Mutating an antibody Fv against the NPH3 domain of At3g49900

The binder covers a mostly helical surface of the NPH3 domain of the Arabidopsis thaliana BTB/POZ domain-containing protein At3g49900, where hydrophobic side chains lie among arginines and acidic residues. All structures and binding effects here are computed, not measured.

Target: LPAGDFNVVADAVQQRFPRHDLLYRIVDAYVKEHDGEMTEEEKVQICNSIDCDKLSPPLLLHAVQNPKMPLRFIVRAMLQEQLN

Starting design: VH: QVQLVESGGGVVRPGRSLRLSCAASGFTSTLSIMNWVRQAPGKGLEWVAYILYDGIEKYYRDSVKGRFTISRDDSKNTLYLQMNSLRTEDTAVYYCARMGVYEIGKLQLTLLMDVWGLGTTVTVSS VL: DIVMTQSPLSLSVTPGEPASISCRSSQSLQSDKGYNFLDWYLQKPGHSPQLLIYLASNRFSGVPDRFSGSGSGTEYTLKISRVEAEDVGVYYCMQDYESPLTFGQGTKLEIK

Predicted complex (target, then binder):
Amino acid sequence: LPAGDFNVVADAVQQRFPRHDLLYRIVDAYVKEHDGEMTEEEKVQICNSIDCDKLSPPLLLHAVQNPKMPLRFIVRAMLQEQLN
Amino acid sequence: QVQLVESGGGVVRPGRSLRLSCAASGFTSTLSIMNWVRQAPGKGLEWVAYILYDGIEKYYRDSVKGRFTISRDDSKNTLYLQMNSLRTEDTAVYYCARMGVYEIGKLQLTLLMDVWGLGTTVTVSS
Amino acid sequence: DIVMTQSPLSLSVTPGEPASISCRSSQSLQSDKGYNFLDWYLQKPGHSPQLLIYLASNRFSGVPDRFSGSGSGTEYTLKISRVEAEDVGVYYCMQDYESPLTFGQGTKLEIK
């Protein structure tokens, strides 16, 4: 297993793409597919690499309203939406 | 089973345009990055462009920027490459290729260029 | 752009014997978390490329265990422990560490 809070896709996104929209969509799909199988800590870990200031406005709004995401991530998205 | 079939290749003179299509079948989901990769006769593979799942973020190799446009139409499961101002050095077999998301462990996802089309031939000659 | 350099550019191998192909990158392909963004492809004669090895050392589904990859940073190796007739073709390394994606020149494998 890799060290830290990253998965492999997050490494690729951070190296290649200025936006995190693809990363958010991949994480969202993963969390939904494993609903009921993930702890809150695990959800926080997979979301840690998403930088909310790199989300497009539609996906930032989607993130704020996403009940499957951990609260800590939703709060980060809400704070970013206010800054925009 | 996911399959990719390219079409639209042909023989054209320099300065002309062609539009390549890549029809996908067997897609039931998912997020993917779609690529065009080309191979000049007797030469190696050369990446041309990719487009993200939403059709908005697009990236090109420098030699085709401003001349080529990648796009996708999800309602038709089709990837396109509009090639304008063609040059002889654009002569190649053009492949479309899917970079799909794979789970390789718990909380470990990766992107793999796992499905390639059969290719379509573009010849630019005077 | 990251330049990928393969060595050798061609190999002629007796069936049953090993083969080794090197790939060097002009900068490290290793992420802060230790992943090496280097894949290997085989293009058999008359066919499109197929993925063999991803993240330097992991075999893709259906790839025989005689294929193995190793390396990190800027130096990578693909090994075939016992070459078979079906292994003929051109082998490419590719980096997807950053855009633009780039391939090595290819290594043509032939049977003696």
């Amino acid at each position: 297993l890799p060290a830290g809070d990253f998965n492999v896709v997050a490494d690729a996104v951070q190296q290649r793409f200025p936006r995190h929209d693809l990363l958010y969509r991949i994480v969202d799909a993963y969390v939904k597919e494993h609903d009921g199988e993930m702890t809150e800590e695990e959800k926080v870990q997979i979301c840690n690499s998403i930088d909310c200031d790199k989300l497009s406005p539609p996906l930032l709004l989607h993130a704020v309203q996403n009940p499957k995401m951990p609260l800590r991530f939703i709060v980060r998205a809400m704070l970013q939406e206010q800054l925009n | 089973q996911v399959q990719l079939v390219e079409s639209g290749g042909g023989v054209v003179r320099p300065g002309r345009s062609l539009r390549l299509s890549c029809a996908a079948s067997g897609f039931t989901s998912t997020l993917s990055i779609m690529n065009w990769v080309r191979q000049a006769p007797g030469k190696g593979l050369e990446w041309v462009a990719y487009i993200l799942y939403d059709g908005i973020e697009k990236y090109y190799r420098d030699s085709v920027k401003g001349r080529f446009t990648i796009s996708r139409d999800d309602s038709k499961n089709t990837l396109y490459l509009q090639m304008n101002s063609l040059r002889t050095e654009d002569t190649a077999v053009y492949y479309c290729a899917r970079m799909g998301v794979y789970e390789i462990g718990k909380l470990q996802l990766t992107l793999l260029m796992d499905v390639w089309g059969l290719g379509t031939t573009v010849t630019v000659s005077s | 752009d990251i330049v990928m350099t393969q060595s050798p550019l061609s190999l002629s191998v007796t069936p049953g014997e090993p083969a080794s192909i090197s790939c060097r990158s002009s900068q490290s392909l290793q992420s802060d978390k230790g992943y090496n963004f280097l894949d290997w492809y085989l293009q058999k004669p008359g066919h499109s490329p197929q993925l063999l090895i991803y993240l330097a050392s992991n075999r893709f589904s259906g790839v025989p265990d005689r294929f193995s990859g190793s390396g990190s940073g800027t130096e990578y190796t693909l090994k075939i422990s016992r070459v078979e007739a079906e292994d003929v073709g051109v082998y490419y390394c590719m980096q997807d560490y950053e855009s633009p994606l780039t391939f090595g020149q290819g290594t043509k494998l032939e049977i003696k």

Numbering is sequential along each chain. Each design mutates the reference, meaning the best design so far, and is compared with it.

1. Heavy-chain leucine 31 to tyrosine and valine 101 to tryptophan come with light-chain serine 99 to lysine. The leucine touches target Arg25 and Ile26, the valine meets Ile26, and the serine grazes Arg16. The variant is a drop, predicted to bind far worse. No reliable pose emerges; the larger rings may crowd the target helix.

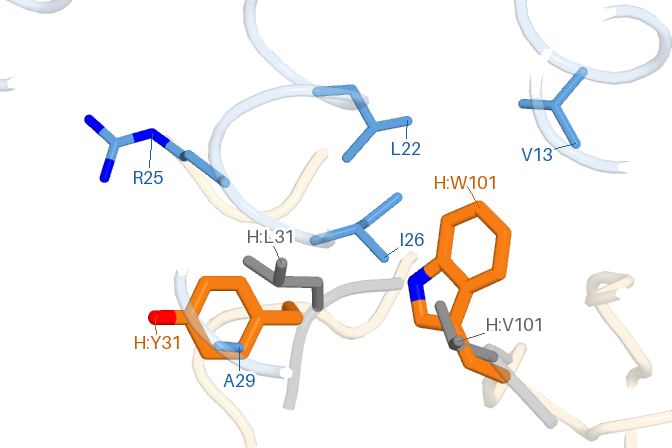
Heavy-chain leucine 31 to tyrosine and valine 101 to tryptophan, with old side chains gray, new ones orange, and target residues including Arg25 and Ile26 blue. Throughout, dashed lines are the polar contacts of just the one model drawn; the text follows the consensus of the predictions, so the two can differ.

2. Heavy-chain tyrosine 53 to aspartate, in CDR-H2, joins light-chain lysine 33 to serine and serine 99 to asparagine. The tyrosine lies against target Asp21, Leu22 and Arg25, the lysine against Phe6 and Asp11, and the serine grazes Arg16. Basically, the trio pushes predicted binding sharply upward, and this becomes the reference. Heavy-chain Asp53 and its neighbor Asp54 both form salt bridges with target Arg25, although heavy-chain Glu57 loses its bridge to target Arg19. Light-chain Ser33 hydrogen-bonds to target Asp11, and light-chain Asn99 to the target's Arg16 backbone. Better polar pairing is the likely reason, with no single mutation isolated.

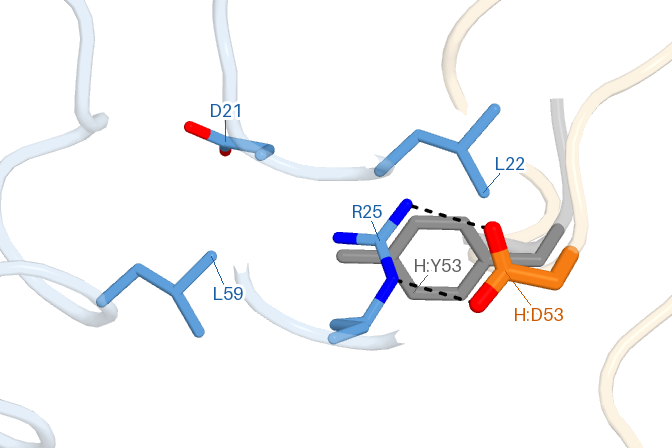
Heavy-chain tyrosine 53 to aspartate, with target Asp21, Leu22 and Arg25.

3. Heavy-chain leucine 31 to glutamate and leucine 109 to tryptophan accompany light-chain serine 33 to aspartate. The first leucine touches target Arg25, the second touches Tyr30 and pairs backbones with Val8 and Val9, and the serine bonds to Asp11. The modelled interaction suffers badly. The binder cannot be placed with confidence, perhaps because tryptophan is too bulky or aspartate repels target Asp11.

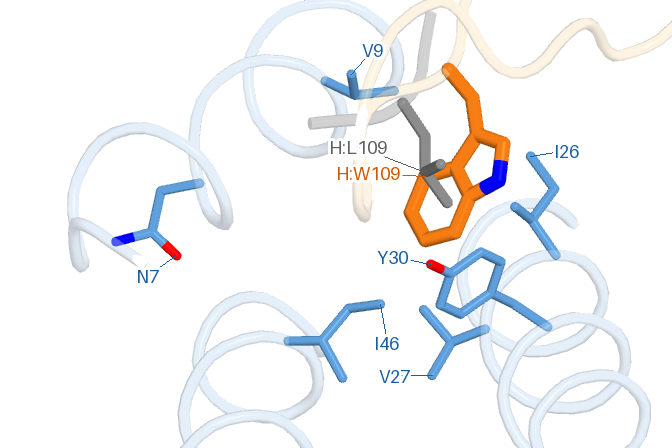
Heavy-chain leucine 109 to tryptophan, with target Val9, Ile26 and Tyr30.

4. Heavy-chain aspartate 54 to glycine pairs with light-chain aspartate 96 to serine. The first aspartate bridges to target Arg25 while close to the like-charged Asp21; the second has a backbone hydrogen bond with target Arg16. With these mutations, the binder may well bind less avidly, though the prediction is uncertain. Glycine makes no lasting contact and serine only brushes Arg16, so lost polar bonds may outweigh any relief from repulsion.

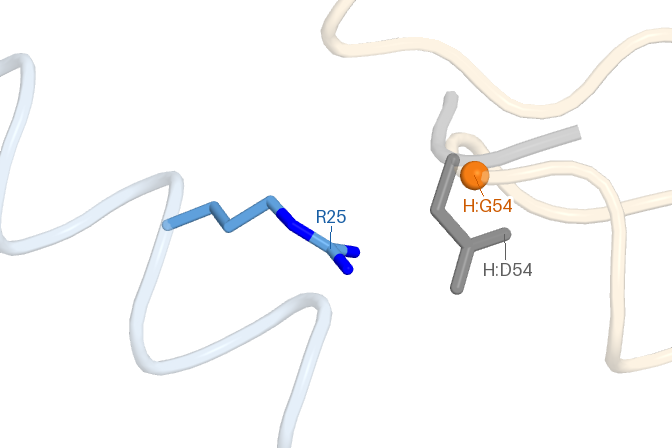
Heavy-chain aspartate 54 to glycine, with target Arg25.

5. Heavy-chain tyrosine 50 to aspartate, leucine 52 to isoleucine and aspartate 54 to tryptophan all fall in CDR-H2. The tyrosine bonds to target Arg16 and touches Phe17, the leucine touches Phe17 and Leu22, and the aspartate pairs with Arg25. On evaluation, this binder is predicted to bind far more weakly than the reference. Isoleucine keeps the leucine's contacts, the new aspartate bridges to target Arg16 but leaves Phe17, and tryptophan meets Arg25 without a charge. Light-chain Asn99 also loses target Arg16. The new salt bridge apparently cannot repay these losses.

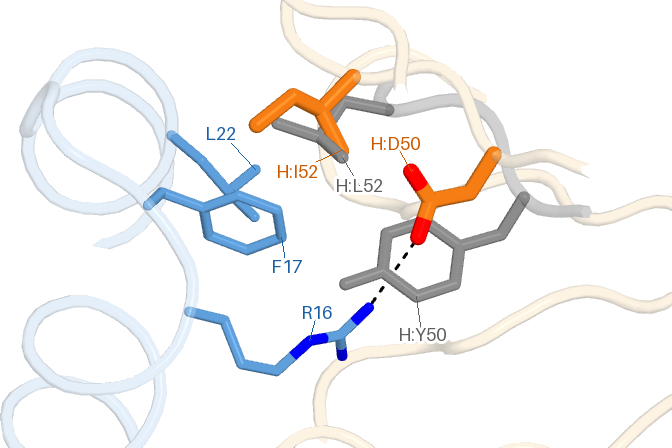
Heavy-chain leucine 52 to isoleucine and tyrosine 50 to aspartate, with target Arg16, Phe17 and Leu22.

6. Heavy-chain aspartate 54 to glycine returns with light-chain tyrosine 97 to phenylalanine. The old residues contact target Arg25 and Gln15, respectively. The variant is a drop, computed to bind worse. Phenylalanine still rests on Gln15, while glycine gives up the salt bridge, one possible cause.

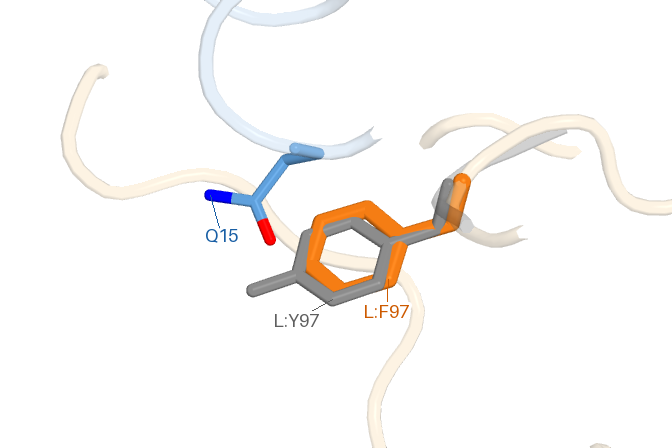
Light-chain tyrosine 97 to phenylalanine, with target Gln15.

7. Heavy-chain leucine 31 to threonine and aspartate 53 to tyrosine join light-chain serine 33 to histidine. Both old heavy-chain residues contact target Arg25, and the serine bonds to Asp11. Basically, the set pushes predicted binding downward. Threonine adds target Ile26, tyrosine adds Leu22 and histidine adds Phe6, but the salt bridges to target Arg25 and Glu42 disappear. Extra packing seems a poor substitute for charge pairing.

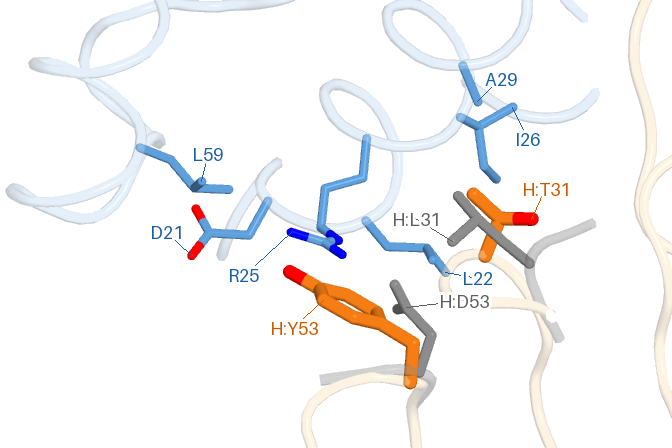
Heavy-chain leucine 31 to threonine and aspartate 53 to tyrosine, with target Leu22, Arg25 and Ile26.

8. Heavy-chain isoleucine 33 to serine comes with light-chain tyrosine 97 to leucine and glutamate 98 to aspartate. The old residues touch target Leu22, Gln15 and, faintly, Arg16, respectively. The modelled interaction probably suffers. Leucine keeps Gln15 and aspartate stays peripheral, but serine hardly reaches Leu22, suggesting a cost in hydrophobic cover.

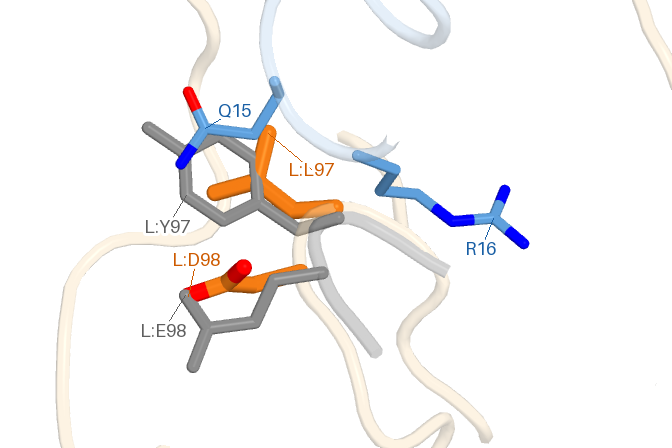
Light-chain tyrosine 97 to leucine and glutamate 98 to aspartate, with target Gln15 and Arg16.

9. The mutations are heavy-chain isoleucine 56 to threonine, glutamate 103 to arginine and leucine 107 to methionine. The isoleucine has no stable contact, the glutamate bonds to target Tyr30, and the leucine touches Tyr30, Glu42 and Gln45. With these, the binder is expected to bind less avidly. Threonine stays uninvolved, arginine keeps the hydrogen bond, and methionine trades target Tyr30 for Ile46. Poorer packing around that ring may contribute.

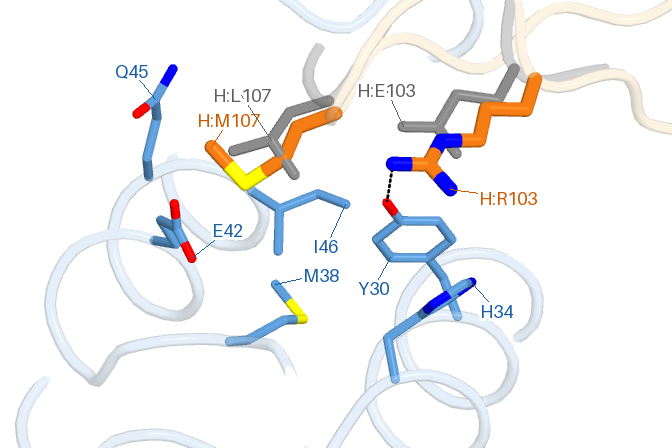
Heavy-chain leucine 107 to methionine and glutamate 103 to arginine, with target Tyr30, Glu42 and Ile46.

10. Heavy-chain aspartate 54 to glycine now combines with both light-chain aspartate 96 to serine and tyrosine 97 to phenylalanine. The old residues contact target Arg25, Arg16 and Gln15, respectively. On evaluation, this binder is predicted to bind about as strongly as the reference, which stays. The mutated positions lose the same bonds as in designs 4 and 6, and heavy-chain Leu107 gains a backbone bond to target Asn7, much as in design 4. The contacts do not explain why this combination fares better.

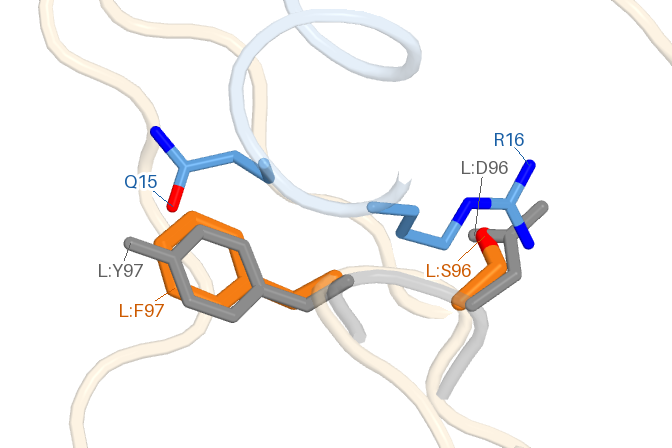
Light-chain tyrosine 97 to phenylalanine and aspartate 96 to serine, with target Gln15 and Arg16.

11. Heavy-chain aspartate 53 to tyrosine and glutamate 103 to tyrosine replace partners of target Arg25 and Tyr30, respectively. The variant is a drop, predicted to bind far worse. There is no dependable pose to inspect, but neither tyrosine can supply the old negative charge.

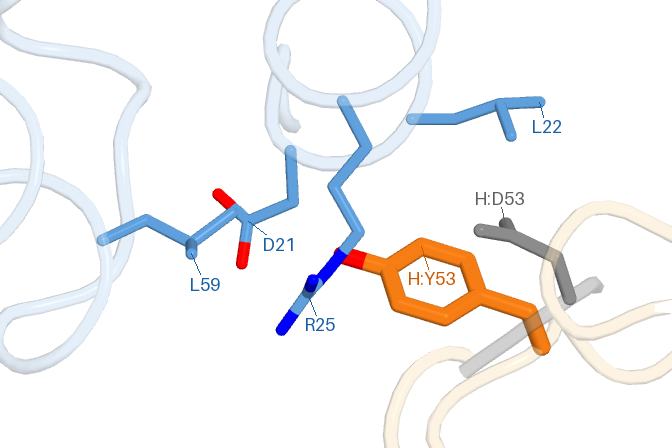
Heavy-chain aspartate 53 to tyrosine, with target Asp21, Leu22 and Arg25.

12. Heavy-chain valine 101 to tryptophan and glutamine 108 to threonine accompany light-chain serine 31 to arginine. The valine touches target Ile26, the glutamine grazes Asn7, and the serine bonds to Asp11. Basically, these push computed binding downward. Tryptophan adds target Tyr30, threonine makes only glancing contacts, and arginine hydrogen-bonds to Gln15 instead of Asp11. Heavy-chain Asp54 loses target Arg25, so the added bulk may shift the binder.

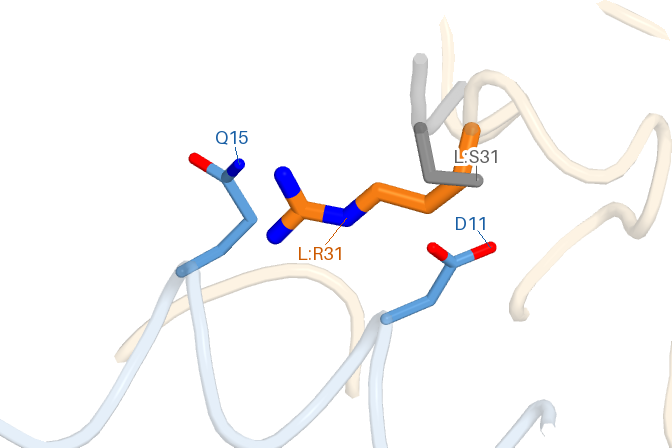
Light-chain serine 31 to arginine, with target Asp11 and Gln15.

13. Heavy-chain isoleucine 33 to valine and aspartate 53 to glutamate join light-chain serine 33 to histidine. The old residues contact target Leu22, Arg25 and Asp11, respectively. The predicted interaction probably suffers. Valine scarcely reaches Leu22, while histidine keeps Asp11 and adds target Phe6. Glutamate retains the Arg25 bridge but heavy-chain Asp54 loses its own, hinting that the shorter acid better lets both share the arginine.

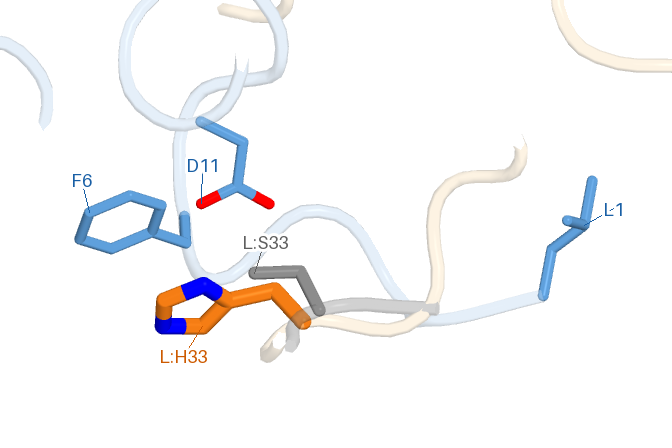
Light-chain serine 33 to histidine, with target Phe6 and Asp11.

14. Heavy-chain aspartate 53 to tyrosine comes with light-chain glutamine 30 to valine. The aspartate bridges to target Arg25; the glutamine has no lasting contact. With this pair, the binder is expected to bind far less avidly. Tyrosine lies against target Leu22 and Arg25, and both bridges to that arginine vanish. Since valine also stays clear of the target, this is the clearest sign that the heavy-chain acid matters.

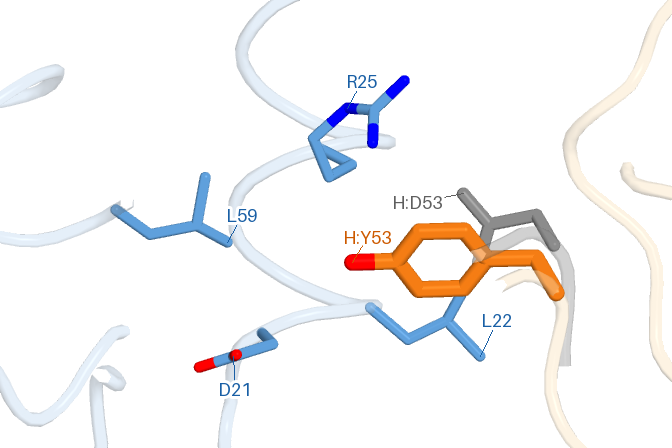
Heavy-chain aspartate 53 to tyrosine, with target Leu22 and Arg25.

15. Light-chain aspartate 32 to lysine and serine 33 to asparagine sit in CDR-L1. The aspartate has no stable contact, and the serine bonds to target Asp11. On evaluation, this binder is predicted to bind slightly more strongly and becomes the reference. Asparagine keeps the bond and adds packing against Asp11, while heavy-chain Ile33 picks up target Phe17. Lysine finds no steady partner, but its charge may suit the acidic Asp11 from a distance.

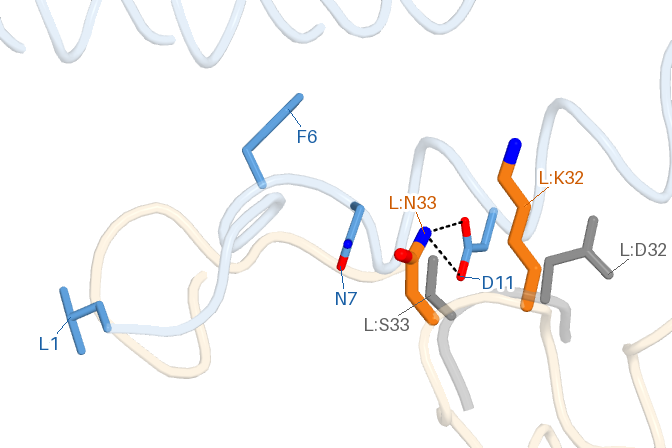
Light-chain serine 33 to asparagine and aspartate 32 to lysine, with target Phe6, Asn7 and Asp11.

16. Heavy-chain methionine 99 to glutamate, in CDR-H3, joins light-chain leucine 29 to valine and asparagine 33 to serine. The methionine grazes target Arg16, the leucine has no lasting contact, and the asparagine bonds to Asp11. The variant is a keeper, predicted to bind slightly better. Glutamate forms a salt bridge with target Arg16, plausibly outweighing the backbone bond that light-chain Asp96 loses there. Serine keeps the Asp11 bond, and valine stays off the target.

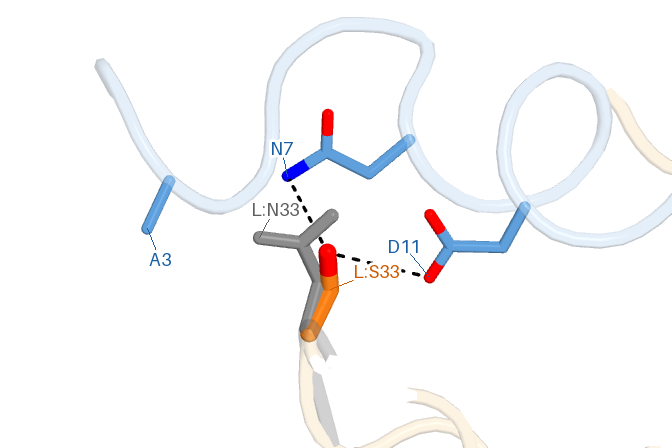
Light-chain asparagine 33 to serine, with target Asn7 and Asp11.

Design 16 is the best overall, with a confidently modelled interface and far better predicted binding than the start. It carries heavy-chain Asp53 and Glu99 and light-chain Val29, Lys32, Ser33 and Asn99.

Final design: VH: QVQLVESGGGVVRPGRSLRLSCAASGFTSTLSIMNWVRQAPGKGLEWVAYILDDGIEKYYRDSVKGRFTISRDDSKNTLYLQMNSLRTEDTAVYYCAREGVYEIGKLQLTLLMDVWGLGTTVTVSS VL: DIVMTQSPLSLSVTPGEPASISCRSSQSVQSKSGYNFLDWYLQKPGHSPQLLIYLASNRFSGVPDRFSGSGSGTEYTLKISRVEAEDVGVYYCMQDYENPLTFGQGTKLEIK

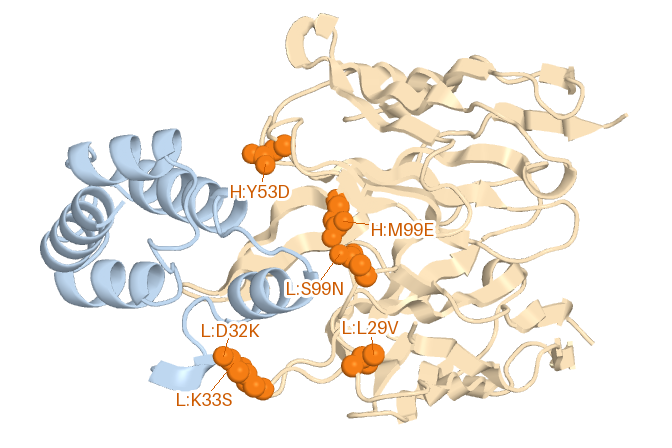
The final complex, with the target pale blue, the binder pale orange, and side chains that differ from the start as orange spheres.

The predictions favor acids facing the target's arginines: above all heavy-chain Asp53 at Arg25, with weaker evidence for heavy-chain Asp54 beside it and Glu99 at Arg16. Target Asp11 suits small, neutral hydrogen-bonding residues at light-chain 31 and 33, and light-chain Asn99 reaches the target's Arg16 backbone.

They also favor keeping the hydrophobic cover: heavy-chain Ile33, Tyr50 and Leu52 over target Phe17 and Leu22, heavy-chain Leu107 and Leu109 against target Tyr30, and the light-chain aromatics Tyr35 and Phe37, never varied here, on target Val8. Although the mutations come in groups, the predictions argue against tyrosine at heavy-chain 53, tryptophan at heavy-chain 54, 101 or 109, and probably smaller residues at heavy-chain 33.